Biochemist: The target is a SET domain-containing protein from Gammaproteobacteria: MSEHYLRDDLVEVRNSEVHGRGLFASRDIARNTELGQCKVKPAKGSGPYVLWLDDEGEERYRVLCDLRFINHNKRANVAYYDDLTVVALKKIKAGDELFHDYGEEWT

The starting binder is a nanobody: EVQLVESGGGVVQPGGSLRLSCAASGFTSYFPRMYWYRQAAGIERELIASISILGYQYYVDSVKGRFTISRDNSENTMYLQMNSLRAEDTGLYYCAARQRRIGPTPSPYYWGQGTLVTVSS

Predicted starting complex, target first:
């Protein structure tokens, strides 16, 4: 659909210790809160901000909105889903950085 | 609770057609990538087609050109149009769904009960 959105009442871009910039909780976020739906365009490569929607990487999209600033960590507190939403996996305290586990192919 | 209900199976002659439906209910967030699997006697269940939320279609070689997968997101229903049916298409056809979490963590499938397709003279 044409619905892209970001809960900018709950998250904001800030400096990250690891990656220059990151996405941070501005308020407490409850488990299972939907944080937004990614604005994307189709992609062919594996460059920055590219999500694989299938296991084989045949369906790929580049994230264009601020949800692209979610950095990698194996101890993730959010996940992207294949409907392009981002959802909290656990409670996230105000001030905490949002992390997603991109997998082992991600440096 | 998530439920997947297949329908449209039956007995047809070689060269015939069938249209299978899978009605989904109980998804609280989104109608996900949908799959058709089939299981012939003595063989493990095999993927034959899938369709993503955005309409990306996948088919195994044995059904390309004969089967068409489609979805109606307003009705939470997936379809499989099967044309030019052959005896080797006989089997139990399962609808499956997975709301895939991107990354290494496995995402479980939901399964229907299956609908039987018999292609015989």
């Amino acid at each position: 659909m044409s619905e892209h959105y970001l809960r900018d009442d709950l998250v904001e871009v800030r400096n990250s210790e690891v990656h220059g910039r990151g996405l941070f909780a501005s308020r407490d976020i409850a488990r299972n809160t939907e944080l937004g739906q990614c604005k994307v365009k189709p992609a062919k490569g594996s460059g920055p901000y590219v999500l694989w929607l299938d296991d084989e990487g045949e369906e790929r999209y580049r994230v264009l909105c601020d949800l692209r600033f979610i950095n990698h960590n194996k101890r993730a507190n959010v996940a992207y889903y294949d409907d392009l939403t981002v959802v909290a996996l656990k409670k996230i305290k105000a001030g905490d950085e949002l992390f997603h586990d991109y997998g082992e192919e991600w440096t | 609770e998530v439920q997947l209900v297949e329908s449209g199976g039956g007995v047809v002659q070689p060269g015939g057609s069938l249209r299978l439906s899978c009605a989904a209910s109980g998804f609280t967030s989104y109608f996900p990538r949908m799959y058709w699997y089939r299981q012939a006697a003595g063989i493990e269940r095999e993927l034959i087609a899938s369709i993503s939320i955005l309409g990306y279609q996948y088919y195994v070689d044995s059904v390309k050109g004969r089967f068409t997968i489609s979805r109606d997101n307003s009705e939470n229903t997936m379809y499989l149009q099967m044309n030019s049916l052959r005896a080797e298409d006989t089997g139990l056809y399962y609808c499956a769904a997975r709301q895939r979490r991107i990354g290494p963590t496995p995402s479980p499938y939901y399964w229907g009960q299956g609908t039987l397709v018999t292609v015989s003279s």

How does it sit on the target?

Structural biologist: The prediction gives it no reliable placement. All structures and outcomes here are computed, and none has been confirmed by experiment. Residues are numbered sequentially along each chain, not by an antibody scheme. Each variant is compared with the parent, the best design so far.

Biochemist: What does the binder's Ser52→Leu + Arg101→Lys do?

Structural biologist: It is predicted to be deleterious. With or without these CDR2 and CDR3 replacements the binder has no settled position, so contacts cannot explain the loss.

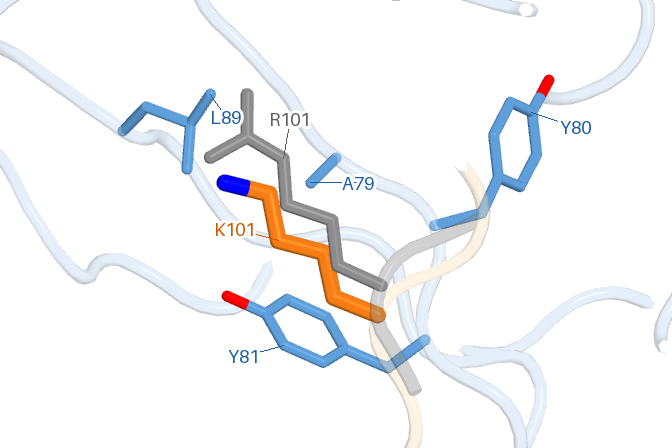
Arg101→Lys near target Ala79, Tyr81 and Leu89, with the old side chain gray, the new one orange and target residues blue. Throughout, dashed lines are the polar contacts of just the one model drawn; the description keeps to bonds found in a majority of the models.

Biochemist: And Leu54→Asn + Arg100→Tyr, in the same loops?

Structural biologist: A predicted loss. The placement stays uncertain, and the starting design remains the parent.

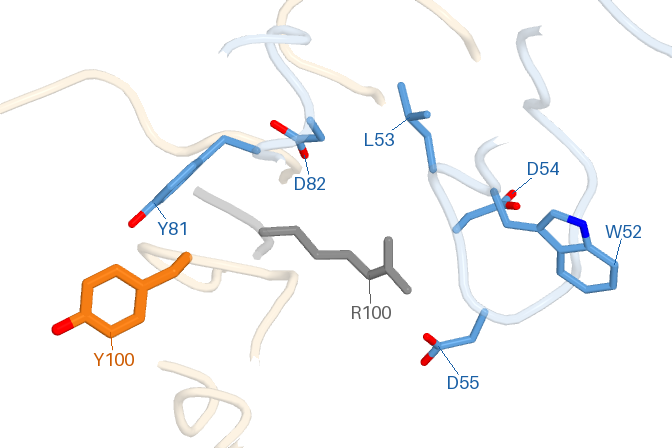
Arg100→Tyr near target Leu53, Asp55 and Asp82.

Biochemist: What about Arg100→Lys?

Structural biologist: It is predicted to be beneficial and is carried forward. The binder now takes a definite position. Its Lys100 lies against target Leu53, Asp54 and Asp82, forms a salt bridge with Asp55, and makes backbone hydrogen bonds to Asp82. Arginine is also positive, so lysine's slimmer tip may simply fit this acidic site better.

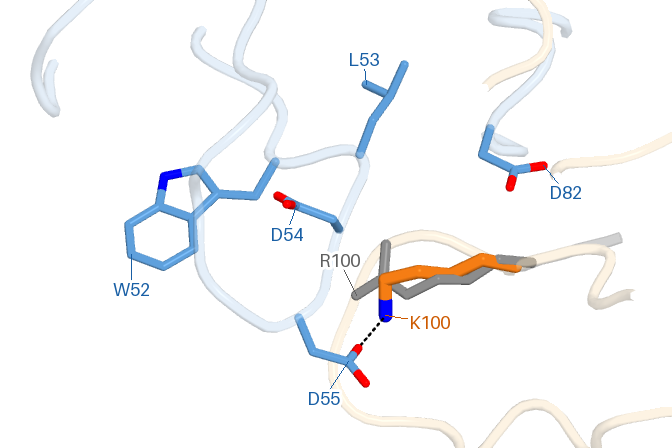
Arg100→Lys near target Asp54, Asp55 and Asp82.

Biochemist: How does Leu54→Asn + Ile102→Ala fare?

Structural biologist: A large predicted loss, and the placement becomes unreliable. In the parent, Leu54 touches target Tyr61 and Leu84. Ile102 in CDR3 nestles among target Leu51, Leu53, Tyr80 and Tyr81. Both replacements remove hydrophobic surface, so either could be responsible.

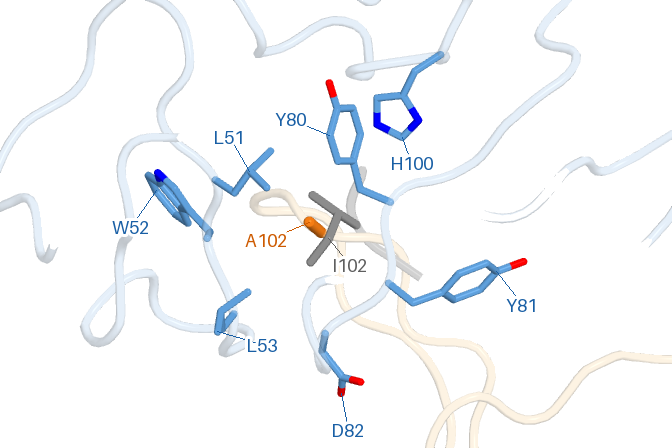
Ile102→Ala near target Leu51, Leu53, Tyr80 and Tyr81.

Biochemist: And Ile53→Asn + Lys100→Arg?

Structural biologist: That is predicted to be strongly deleterious, with no dependable placement. Ile53 in CDR2 rests against target Asp82 and Asp83 in the parent. Undoing the lysine probably hurts, but the asparagine's share is unknown.

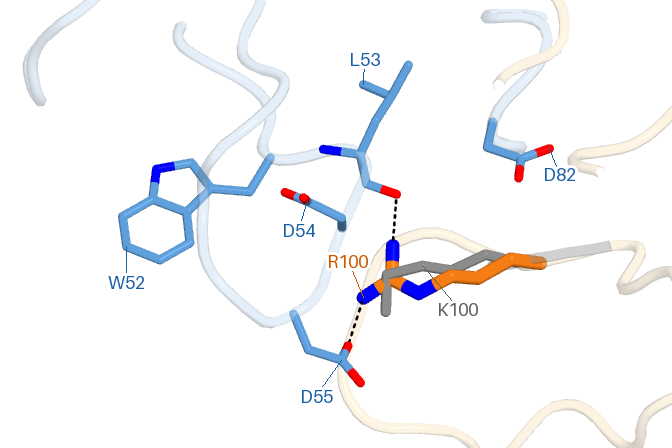
Lys100→Arg near target Asp54, Asp55 and Asp82.

Biochemist: What of Leu54→Asn + Pro104→His?

Structural biologist: A large predicted loss, again leaving the binder unsettled. The parent's Pro104 meets target Asp101 and Gly103, and its ring may stiffen CDR3. Asn54 recurs in losing variants, but never alone.

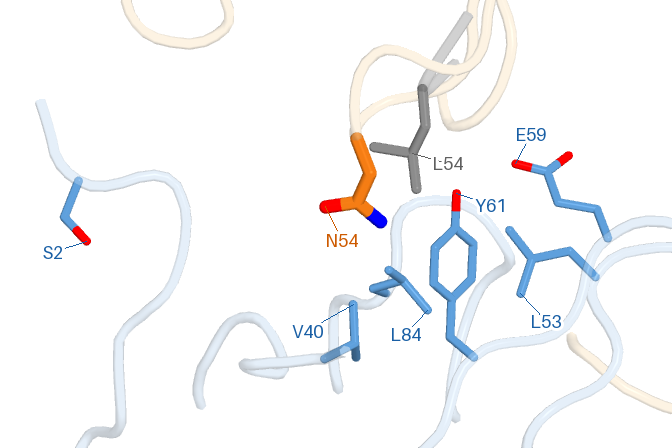
Leu54→Asn near target Tyr61 and Leu84.

Biochemist: What does Tyr56→Arg do in CDR2?

Structural biologist: It is predicted to be strongly deleterious. The parent's tyrosine lies along target Glu58 and Glu59, while the variant has no clear position. Arginine might seem to suit glutamates, but this spot apparently prefers an aromatic ring.

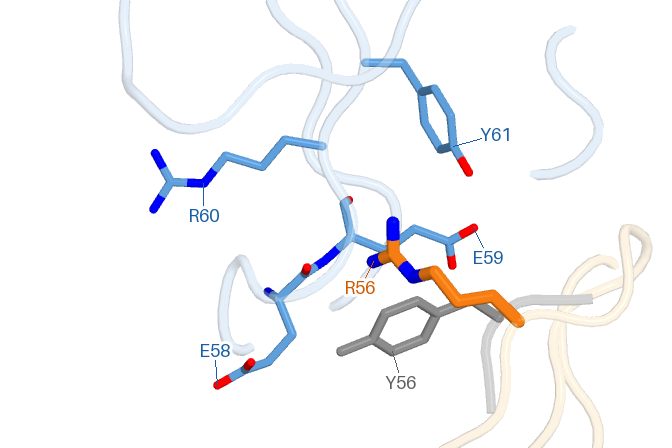
Tyr56→Arg near target Glu58 and Glu59, with the variant laid onto the parent's pose.

Biochemist: And Tyr56→Phe + Gln99→Arg?

Structural biologist: A large predicted gain, making this the parent. Phe56 still meets target Glu58 and Glu59 without the hydroxyl. In CDR3, Gln99 only grazes target Asp82, whereas Arg99 leans on target Tyr81, forms a salt bridge with Asp83 and hydrogen-bonds to Thr85. That plausibly helps, though neither replacement is isolated. In CDR1, Pro32 takes over from Tyr30 in contacting target Asp82 and Asp83.

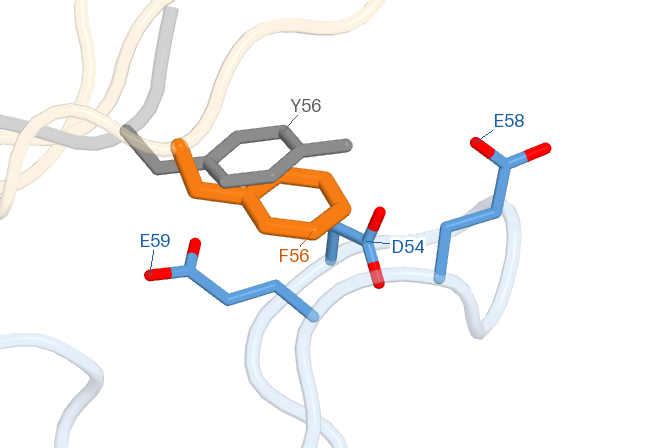
Tyr56→Phe near target Glu58 and Glu59.

Biochemist: How about Phe56→Gly + Lys100→Gly?

Structural biologist: The predicted loss is large, and the placement becomes uncertain. The glycines remove both the ring beside target Glu58 and Glu59 and the charge paired with target Asp55, and may also loosen the loops.

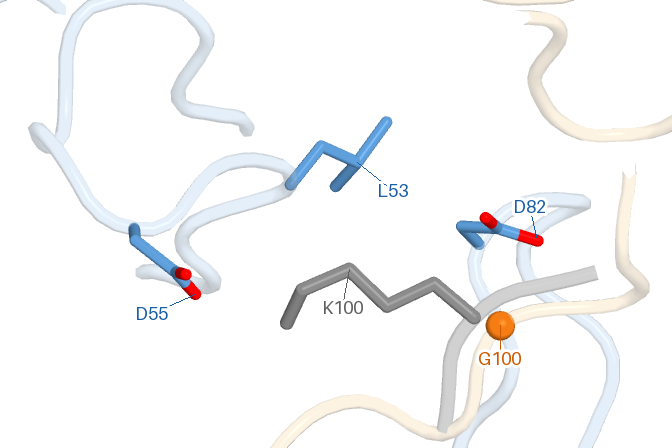
Lys100→Gly near target Leu53, Asp55 and Asp82.

Biochemist: And Pro32→Tyr + Pro104→Ser?

Structural biologist: They are predicted to be strongly deleterious together. The binder shifts, neither new residue keeps a stable contact where both prolines had them, and binder Arg98 loses its salt bridge to target Asp55. Either proline may help shape its loop.

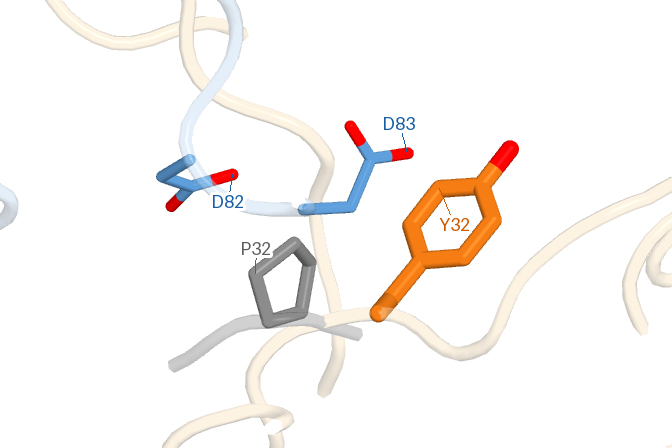
Pro32→Tyr near target Asp82 and Asp83.

Biochemist: What happens with Tyr58→Arg + Arg101→Tyr?

Structural biologist: A large predicted loss. In CDR2, Arg58 forms salt bridges with target Glu56 and Glu58, which the tyrosine merely touches. But Tyr101 meets only target Ala79 and Tyr81, while Arg101 also reaches Leu89, and binder Arg98 loses its bridge to target Asp55. These costs may outweigh the new charge pairs.

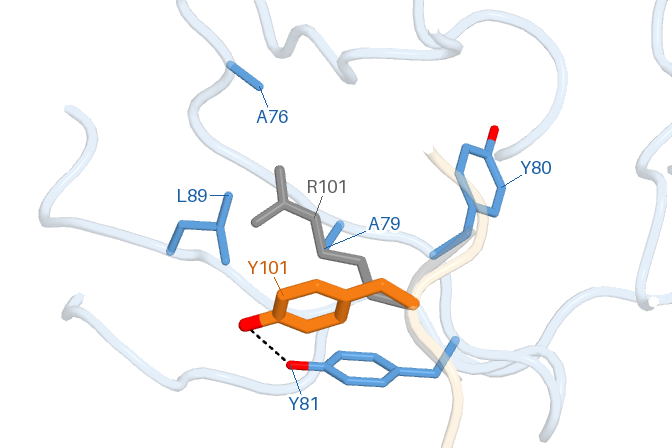
Arg101→Tyr near target Ala79, Tyr81 and Leu89.

Biochemist: And Leu54→Gln + Tyr58→Lys?

Structural biologist: This is predicted to be beneficial, and both are kept. Gln54 touches target Tyr61 as leucine does. Lys58 forms salt bridges with target Asp54, Glu56 and Glu58. Matching that acidic cluster is a likely reason, although the glutamine may contribute.

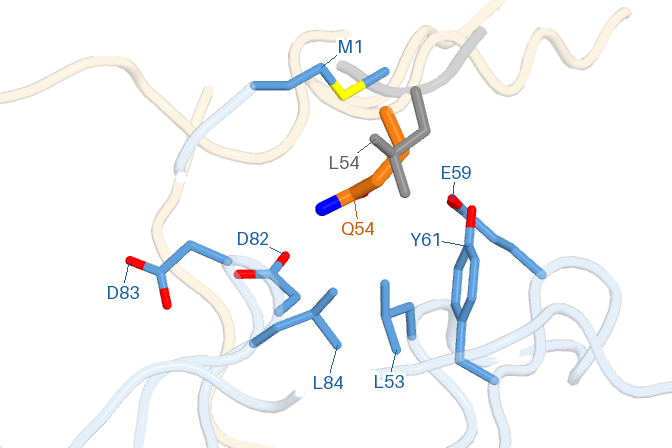
Leu54→Gln near target Tyr61 and Leu84.

Biochemist: What does Arg101→Ile do?

Structural biologist: It gives a predicted loss. Isoleucine retains target Ala79 and Tyr81 but misses Leu89, suggesting that arginine's reach matters.

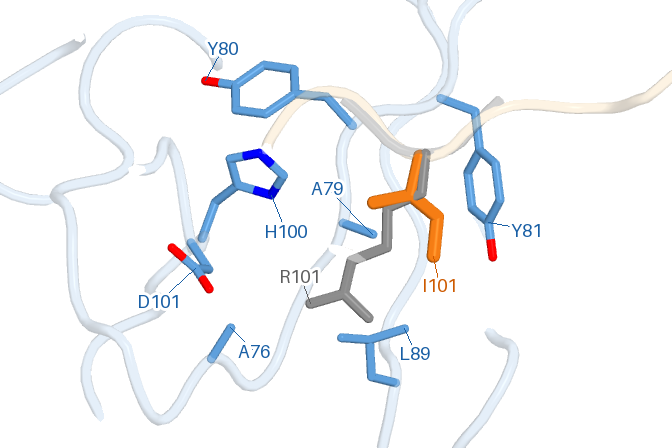
Arg101→Ile near target Ala79, Tyr81 and Leu89.

Biochemist: How about Phe31→Arg + Ile102→Met?

Structural biologist: A predicted gain, and the new parent. In CDR1, Arg31 reaches target Met1, where Phe31 has no lasting contact. Met102 keeps isoleucine's contacts with target Leu53, Tyr80, Tyr81 and Asp82 and the backbone hydrogen bond to Tyr80, but drops one to target His100. Binder Arg33 gains a salt bridge to target Asp82, while binder Pro32 loses its contacts. Neither replacement can take sole credit.

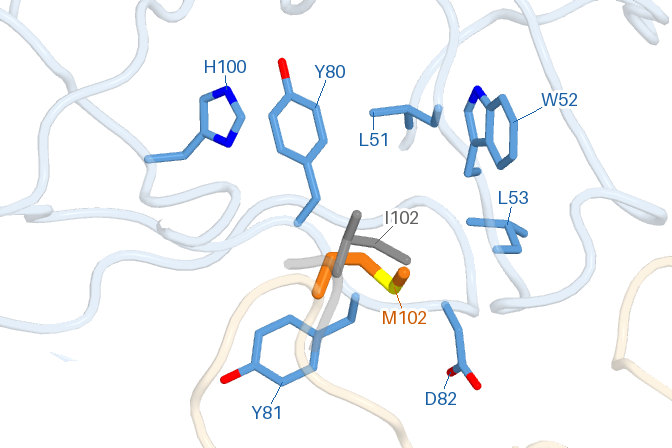
Ile102→Met near target Leu53, Tyr80 and Tyr81.

Biochemist: And Arg101→Ile on this parent?

Structural biologist: Here it is predicted to be strongly deleterious. Contact with target Leu89 disappears again, which does not explain why the loss is larger.

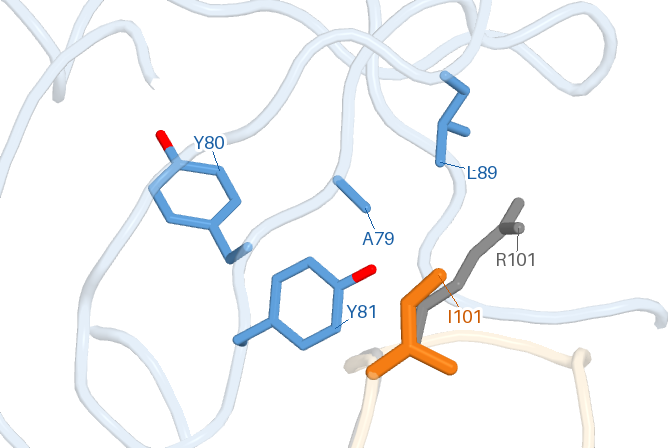
Arg101→Ile beside target Ala79, Tyr80, Tyr81 and Leu89.

Biochemist: What of Phe56→Gly + Met102→Ile?

Structural biologist: A predicted loss. Isoleucine makes the same contacts as methionine, but Gly56 gives up target Glu58 and Glu59, and binder Arg31 and Ile53 also lose contacts. The missing ring is the likelier cause, though that is an inference.

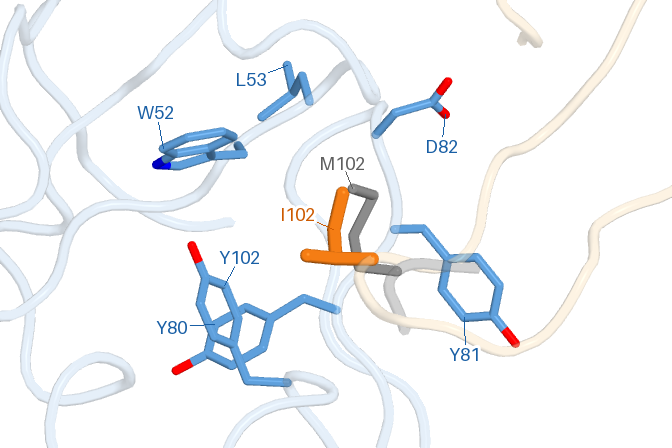
Met102→Ile near target Leu53, Tyr80 and Tyr81.

Biochemist: And Gln57→Ile + Arg101→Ile?

Structural biologist: The pair is predicted to be deleterious. Position 57 in CDR2 makes no consistent contact either way. Ile101 again falls short of target Leu89, and a new salt bridge from binder Arg99 to target Glu34 apparently does not compensate.

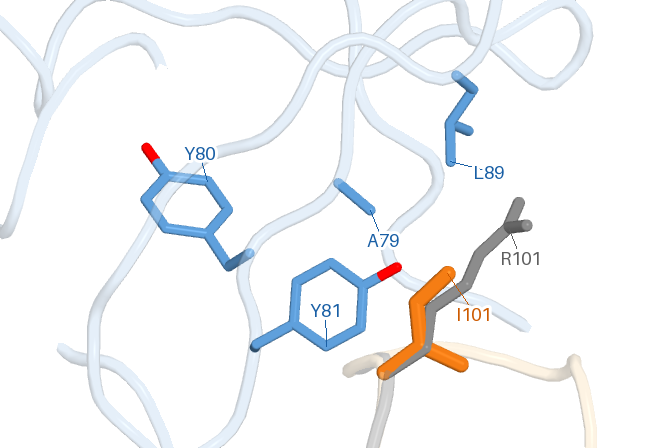
Arg101→Ile with target Ala79, Tyr81 and Leu89.

Biochemist: Which design comes out best overall?

Structural biologist: The one carrying Phe31→Arg + Leu54→Gln + Tyr56→Phe + Tyr58→Lys + Gln99→Arg + Arg100→Lys + Ile102→Met, a large predicted gain over the start, with a confidently modelled interface.

Its sequence is: EVQLVESGGGVVQPGGSLRLSCAASGFTSYRPRMYWYRQAAGIERELIASISIQGFQKYVDSVKGRFTISRDNSENTMYLQMNSLRAEDTGLYYCAARRKRMGPTPSPYYWGQGTLVTVSS

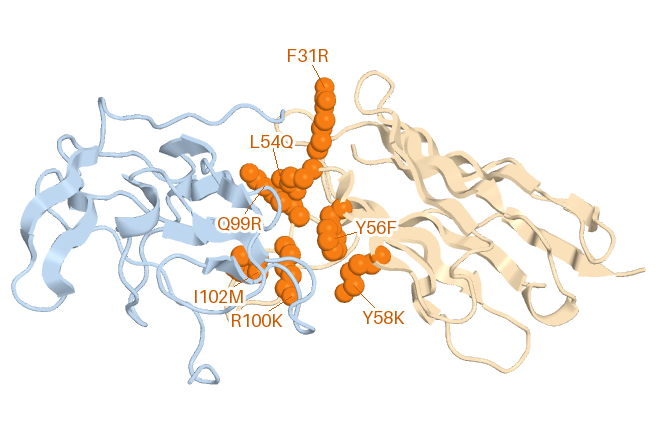
The whole final complex, with the target pale blue, the binder pale orange and side chains that differ from the start as orange spheres.

Biochemist: So what does this target want from a binder?

Structural biologist: The predictions favor well-placed positive charges around a hydrophobic contact, with CDR3 carrying much of the interface. There they favor Arg99 for target Asp83, lysine over arginine at 100 for target Asp55, and Arg101 stretching across target Ala79, Tyr81 and Leu89. Position 102 suits a sizeable hydrophobic side chain such as methionine, and Pro104 sits against target Asp101 and Gly103. The backbones of binder 100 and 102 pair with target Asp82 and Tyr80, respectively.

In CDR2, they favor an aromatic ring at 56 against target Glu58 and Glu59, and lysine at 58 facing target Asp54, Glu56 and Glu58. In CDR1, Arg33 pairs with target Glu59 and Asp82.

They argue against arginine at binder 56 and isoleucine at 101, each a loss on its own. Glycine at 56 or 100, asparagine at 54, alanine at 102 and replacing Pro32 or Pro104 also look unfavorable, though only on the evidence of paired replacements. Even on this acidic surface, a positive charge seems to help only where the side chain's shape also fits.